User: The target is CcdB, a toxin from Gammaproteobacteria, and the binder is a 67-residue minibinder with two helices.

Target sequence: MSAARPWPLIVVSDAGMPQFDYYANPNPQSREWAPYIIDLQHEMLSSLGTRVMAPLVVAKPSGEPTMQRLNPVISIEDQDYFLSTAEMAAVPVKELSSCRGNLSEHRDELLAAVDLLFTAV

Starting binder sequence: SKEELKELLKALERSIEGFANFTLDFYPKLKEKGDNESAEEHLRETLEVLAAMMENFSKVYEKLEKS

Modelled complex:
């Protein structure tokens, strides 16, 4: 596994995509305010060729979402982003660029947000 | 809180719509590639995700009504 290589010189391979890897957002319509998407692939999806992902949206000082458990704030390179959990989508793997990094250190927060959509209460 | 339940319902509504739209868009593409067994498995799994979200939607809605 070469998960320790966030460099742009690494061509993305389909083999062994770890959960919580994040990538540049391939959608030009949202890239300006959501520069990254993060792999949340839950065990309940076993699709060939797609991964369940959600955008990481630039956090504004005064514009934070009101439900923080659903939209946790994550820091990447001294900039804050929130997980836009309700915008989860299956993204074809071939549309992904090279992996930019991994956010597994935030696993508990990220999974808790996803779980709200399935087992709230 | 009542406000949190309302926001969760809106989020669930968006997620359910997004997964339903993904299913309608992606399933034919898998069939186009000729892998019918993978397409059927993907459809079943996506429908299970949708069912889980819809069940959760109902539970949150019921709790909001009682609040």
């Amino acid at each position: 596994m070469s998960a320790a290589r966030p460099w742009p010189l690494i061509v993305v391979s389909d083999a062994g995509m770890p959960q919580f890897d994040y990538y540049a957002n391939p959608n030009p319509q949202s890239r300006e305010w959501a520069p990254y998407i993060i792999d949340l692939q839950h065990e309940m999806l076993s699709s060939l060729g797609t991964r369940v992902m959600a955008p990481l949206v630039v956090a504004k000082p005064s514009g934070e979402p009101t439900m923080q458990r659903l939209n946790p704030v994550i820091s990447i390179e001294d900039q804050d982003y929130f997980l836009s959990t309700a915008e989860m989508a299956a993204v074809p793997v071939k549309e992904l660029s090279s992996c930019r990094g991994n956010l597994s250190e935030h696993r508990d927060e990220l999974l808790a947000a996803v779980d709200l959509l399935f087992t709230a209460v | 809180s009542k406000e949190e339940l309302k926001e969760l319902l809106k989020a669930l509504e968006r997620s359910i719509e997004g997964f339903a739209n993904f299913t309608l868009d992606f399933y034919p593409k898998l069939k186009e590639k000729g892998d019918n067994e993978s397409a059927e498995e993907h459809l079943r799994e996506t429908l299970e995700v949708l069912a889980a979200m819809m069940e959760n939607f109902s539970k949150v809605y019921e709790k909001l009504e009682k609040s």

What site does the binder cover?

Reply: A largely nonpolar surface. Binder helix 1 runs past target A86 to A90, while helix 2 meets the target around S47 and at its C-terminal end, L116 to A120. All structures and binding changes described here are computed predictions, not measurements. Each mutant is compared with the working design, the best one so far.

User: What do A52→E and N56→M, both in helix 2, do?

Reply: Computed binding goes down sharply, and both edits are dropped. Binder N56 hydrogen-bonds to the backbone of target L116, L117 and A120, which methionine cannot reproduce, and E52 would bring a charge near target F118. Either could hurt, but the mutant has no reliable pose to inspect.

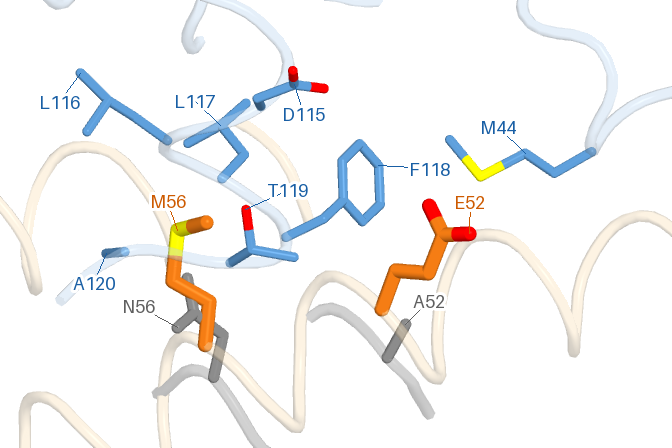
N56→M and A52→E overlaid on the earlier pose near target L116 to A120, with old side chains gray, new ones orange and target residues blue. The close-ups each come from a single predicted structure, whose polar contacts are dashed; the text follows the consensus of the predictions, so the two can differ.

User: How about A11→L and L12→F in helix 1, with E41→Q in helix 2?

Reply: They send computed binding far down, so the starting design stays. Binder A11 grazes target L70, A86 and L117, L12 rests on target L117, and E41 has no steady partner. Larger side chains may crowd that patch, though the mutant's placement is too uncertain to tell.

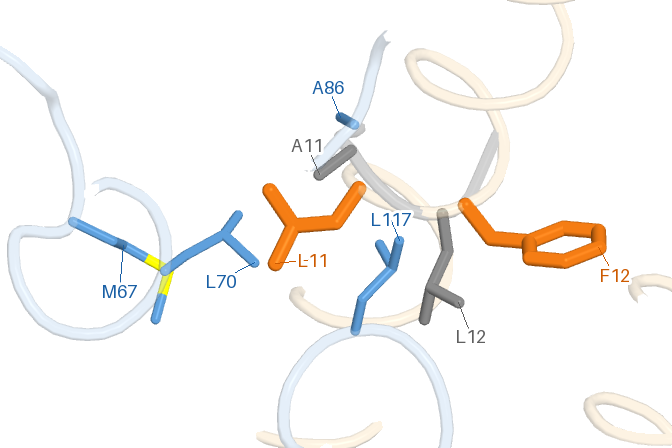
A11→L and L12→F beside target M67, L70, A86 and L117.

User: And T23→S and F26→W in helix 1, with K59→R in helix 2?

Reply: Computed binding goes up, and this becomes the working design. Binder T23 and K59 lack steady contacts, whereas S23 hydrogen-bonds to the backbone of target A90, and R59 to that of target F118. The larger ring at 26 trades target T50 for P92 and E95. The pose also shifts, costing binder R14 its salt bridge to target E87, so the gain belongs to the set.

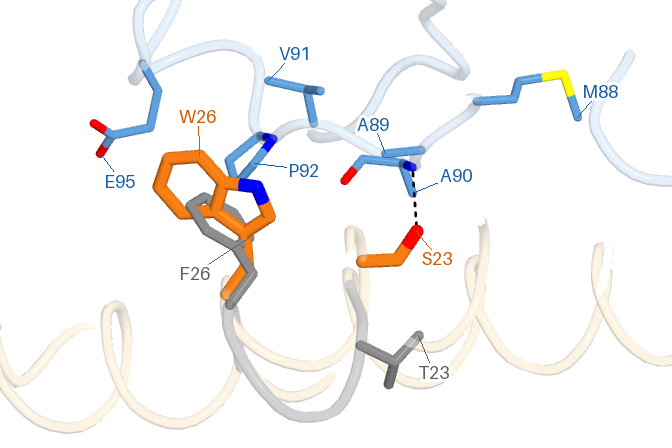
F26→W and T23→S near target A90, P92 and E95, with the old binder overlaid on the new pose.

User: What happens with K33→E in helix 1 and R44→K in helix 2?

Reply: Computed binding goes down, and neither is kept. Binder K33 forms a salt bridge with target E95. E33 pairs with target K94 instead but stays near E95, where repulsion may outweigh the new attraction. Position 44 has no steady contact either way.

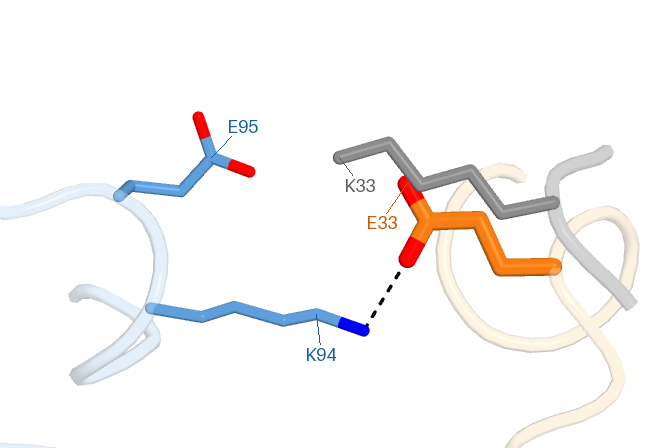
K33→E beside target K94 and E95.

User: What about K33→H, plus S38→E, V49→M and M53→W along helix 2?

Reply: Here computed binding goes down a long way, and the set is discarded. Binder V49 and M53 both lean on target F118, where extra bulk may not fit. Also at risk are K33's salt bridge and S38's hydrogen bond to target K94. With no dependable pose, the cause stays open.

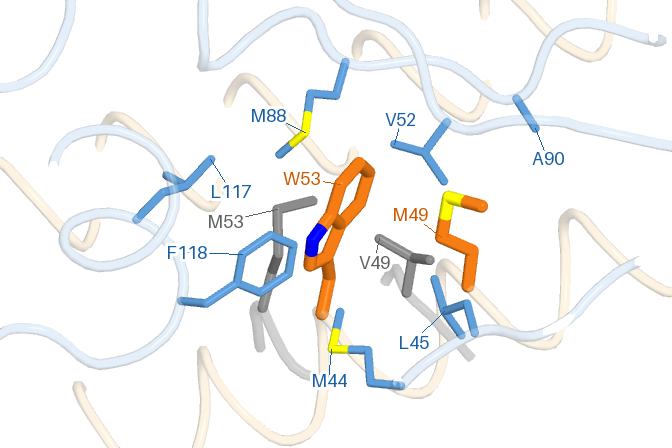
V49→M and M53→W near target L45, M88 and F118.

User: How do F19→Q in helix 1 and E45→Q in helix 2 fare?

Reply: The pair takes computed binding down and is left behind. Binder F19 covers target V52, M88, A89 and A90, while Q19 offers only a hydrogen bond to the M88 backbone. Position 45 goes from touching target S47 and T50 to hydrogen-bonding with T50 and touching V52 and A90. The new polar bonds probably fail to repay the lost aromatic packing.

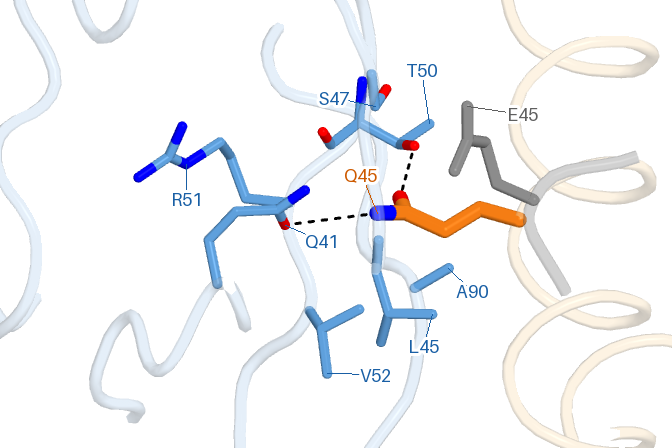
E45→Q among target S47, T50, V52 and A90.

User: Suppose the edits are L8→Q, W26→L, H42→Q and E48→V?

Reply: Computed binding goes down steeply, so the working design stands. In helix 1, binder L8 lies against target L116 and A120, and W26 against target P92 and E95. In helix 2, H42 meets target A90 and P92, while E48 has no steady contact. The mutant cannot be placed reliably, perhaps because packing weakens at both ends of the interface.

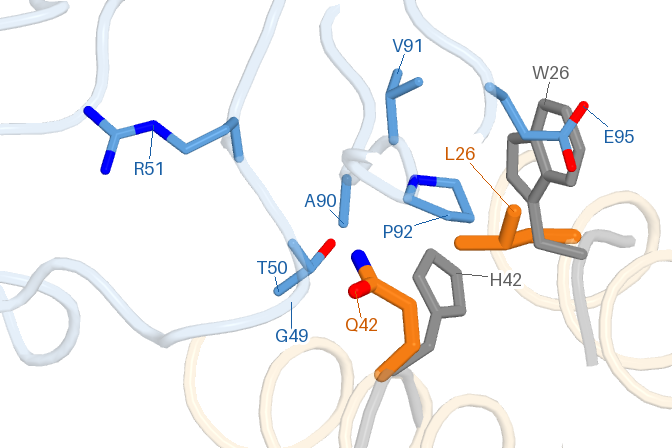
H42→Q and W26→L overlaid on the earlier pose near target A90, P92 and E95.

User: What comes of G18→W, F22→Y and W26→L in helix 1, with N56→M?

Reply: Computed binding goes far down, and none is retained. Binder G18 skims target A86 and M88, possibly leaving no room for tryptophan, and F22 touches target E87. The mutant also gives up W26's broad ring and N56's backbone-binding amide. No trustworthy pose separates these explanations.

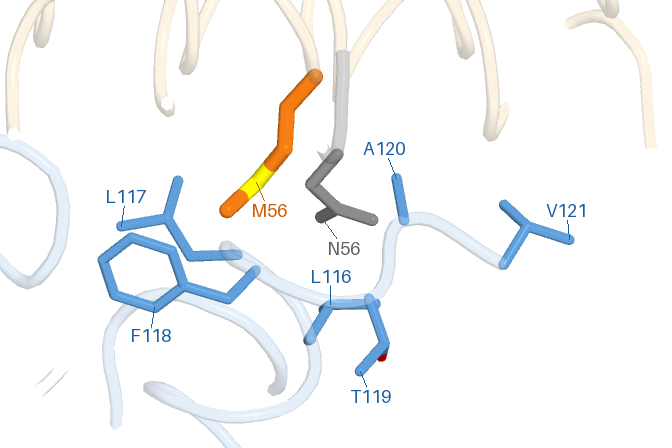
N56→M beside target L116 to V121.

User: And E7→L, L12→F and E41→G?

Reply: These drive computed binding down heavily and are rejected. Binder E7 only brushes target T66, but L12 sits on target L117, and E41 hydrogen-bonds to the backbone of target L48 and G49. Glycine removes that side chain and tends to loosen helices, while phenylalanine may be too big at 12. Both are inferences, as the pose is unresolved.

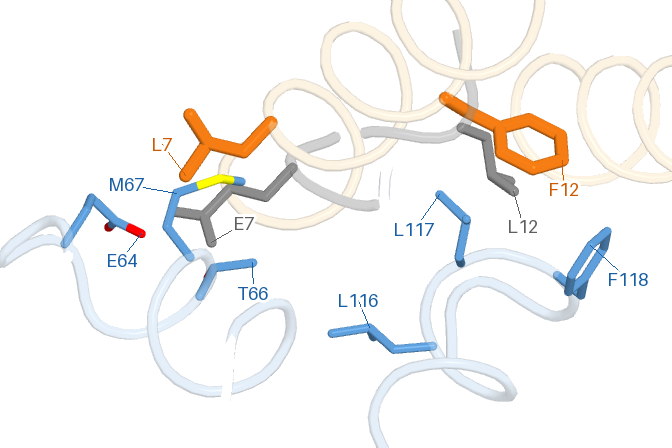
L12→F and E7→L near target T66, M67 and L117.

User: What do P28→E in helix 1 and H42→V and K63→A in helix 2 give?

Reply: Computed binding goes down, leaving the working design unchanged. Binder H42 touches target A90 and P92; the shorter valine keeps P92 but swaps A90 for T50. Alanine at 63 loses lysine's contact with target V121, and position 28 engages nothing steadily before or after. Reduced reach at 42 or 63 may be responsible.

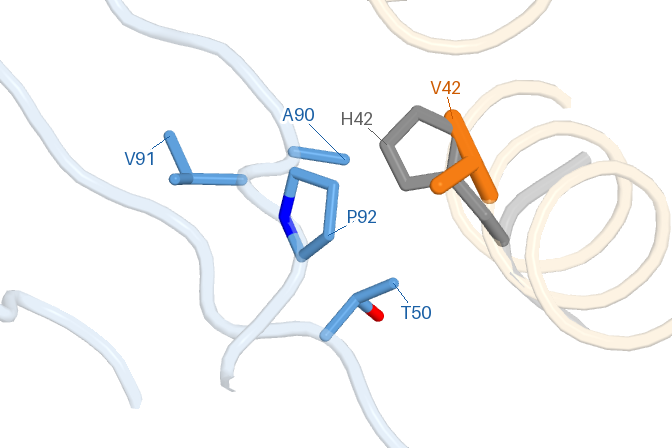
H42→V beside target T50, A90, V91 and P92.

User: How about H42→E with V49→N?

Reply: Computed binding goes down markedly, and both are set aside. The edits put a charge where binder H42 meets target A90 and P92, and an amide where V49 meets target F118. Burying polar groups against nonpolar ones is costly, which may explain why no clear pose emerges.

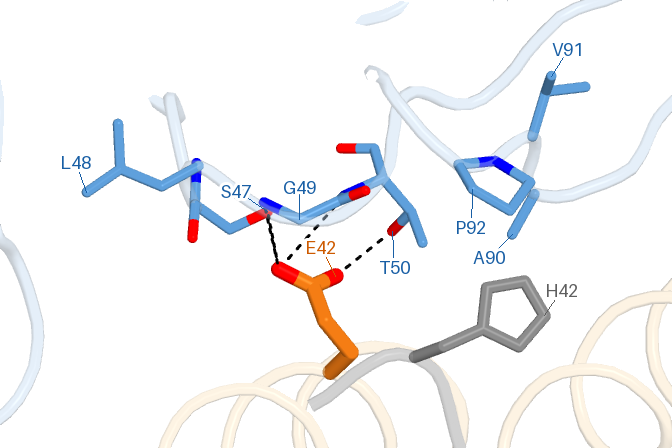
H42→E near target T50, A90 and P92.

User: What is the effect of G18→Y and W26→K?

Reply: They pull computed binding far down, so neither carries forward. Tyrosine adds bulk where binder G18 approaches target A86 and M88. Lysine could in principle pair with target E95, but lacks the flat face that W26 lays on target P92. The mutant's position is too doubtful to confirm either idea.

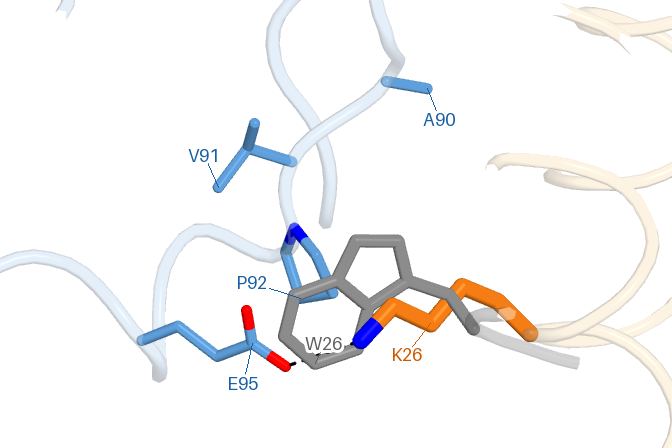
W26→K beside target P92 and E95.

User: And S15→I in helix 1 with E45→V?

Reply: Computed binding goes up strongly, making this the working design. Binder S15 hydrogen-bonds to the backbone of target T85, whereas I15 nestles among target L70, T85 and L117. V45 keeps glutamate's contact with target T50, loses S47 and sheds a charge. Elsewhere, binder A11 gains target M67 and binder L8 loses target A120. A better nonpolar match is the likely reason, though neither edit is tested alone.

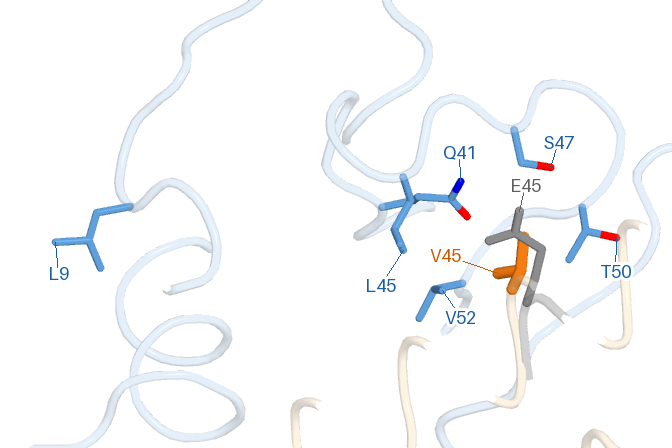
E45→V near target L45, S47, T50 and V52.

User: What happens with I15→L, F19→V and N56→F?

Reply: Computed binding goes down sharply, and the edits are dropped. Leucine reshapes the side chain facing target L70, T85 and L117, valine is much smaller than the ring spanning target M88 to A90, and phenylalanine cannot make N56's hydrogen bonds to the target backbone. Any of these might explain the lack of a credible pose.

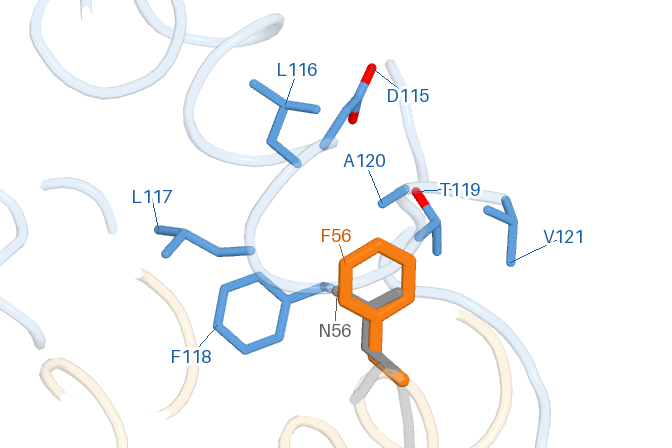
N56→F overlaid on the earlier pose near target L116 to V121.

User: How do H42→L and R59→K fare?

Reply: With this pair, computed binding goes down a long way, so the working design holds. Binder H42 hydrogen-bonds to target T50 and touches T50, A90 and P92, while L42 here reaches only A90. K59 still meets target V121 but loses arginine's hydrogen bond to the F118 backbone. Binder S23 also loses its bond to target A90. Either edit could be at fault.

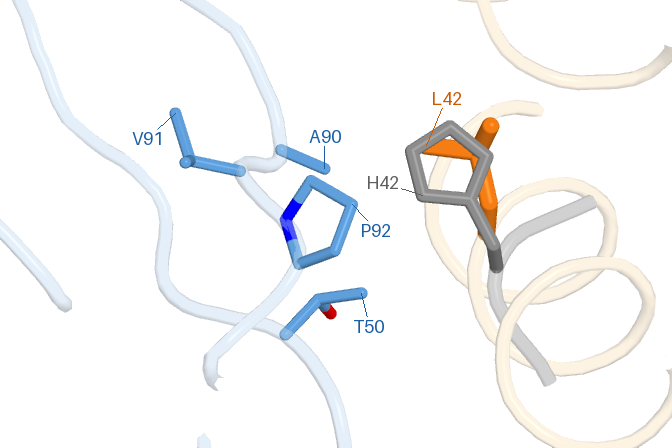
H42→L beside target T50, A90, V91 and P92.

User: What about F22→N, N36→E, S38→G and H42→L?

Reply: Computed binding goes down, and this mutant is not kept. Binder position 22 leaves target E87 for A89 and a hydrogen bond to the A90 backbone, while S23 loses its own bond there. L42 again touches only target A90. In helix 2, position 38 grazes target T50 instead of K94, and 36 remains without a partner. Thinner packing or a glycine-loosened helix may contribute.

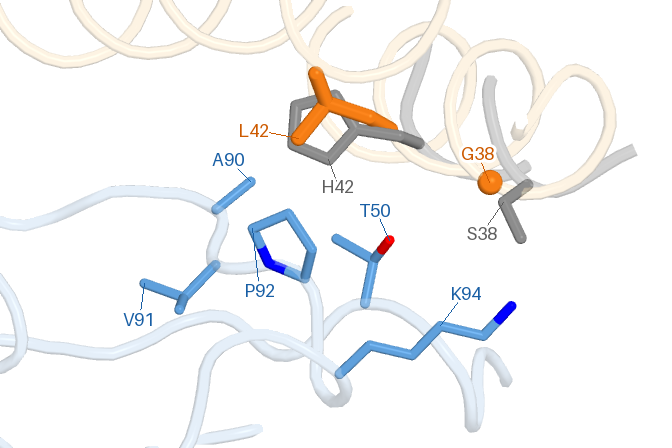
H42→L and S38→G near target T50, A90, P92 and K94.

User: What do L12→M, E48→L, A52→V and N56→I do?

Reply: They take computed binding far down, and none is kept. Binder L12 rests on target L117, E48 skims target L45, and A52 touches target F118. Isoleucine cannot supply N56's hydrogen bonds to the target backbone, a plausible cause, although no reliable pose is available.

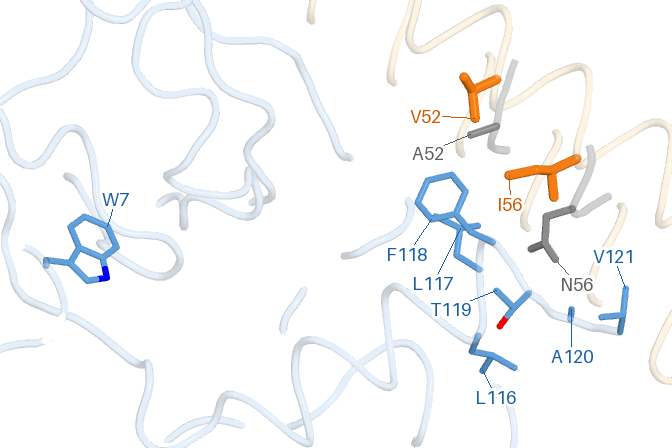
N56→I and A52→V near target L116, L117, F118 and A120.

User: And K10→A, R14→E and P28→E in helix 1, with H42→L?

Reply: Computed binding goes up, and all four edits enter the working design. Binder L42 lacks histidine's hydrogen bond but now fits against target T50, A90, V91 and P92. Binder E14 touches target A86, whereas R14 has no steady contact, and positions 10 and 28 stay unengaged. Binder W26 also gains target P26 and V91. Since L42 appears in losing mutants too, its fit seems to depend on the accompanying edits; the contacts do not show how.

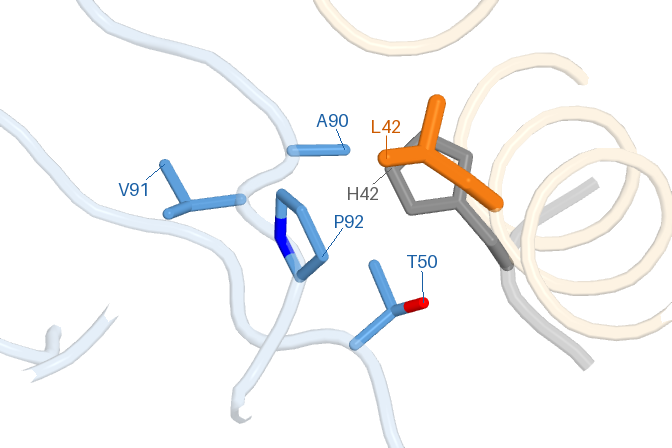
H42→L among target T50, A90, V91 and P92.

User: Which design is best overall?

Reply: The one carrying K10→A, R14→E, S15→I, T23→S, F26→W, P28→E, H42→L, E45→V and K59→R. Its computed binding is far above the start, and its interface is predicted with confidence.

Final binder sequence: SKEELKELLAALEEIIEGFANFSLDWYEKLKEKGDNESAEELLRVTLEVLAAMMENFSRVYEKLEKS

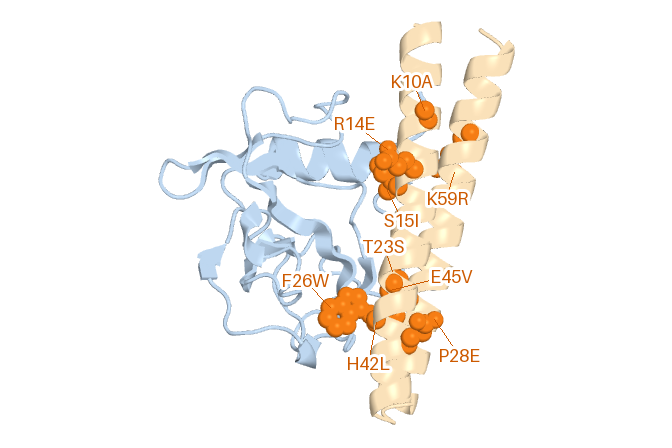
The final complex, with the target pale blue, the binder pale orange and side chains that differ from the start as orange spheres.

User: What does this target want from a binder?

Reply: The predictions favor well-fitted nonpolar side chains: binder I15 against target L70 and L117, F19 across target M88 to A90, W26 and L42 around target P92, V45 on target T50, and V49, A52 and M53 around target F118. They also favor hydrogen bonds to the target backbone from binder S23, E41, R59 and especially N56, with complementary charges at the edge: binder K33 to target E95, and binder D35 to target K94.

They disfavor nonpolar replacements for N56, large rings at 12 or 18, smaller side chains at 19 or 26, and polar groups facing the target's F118 ring. Because every mutant combines edits, these preferences remain inferences.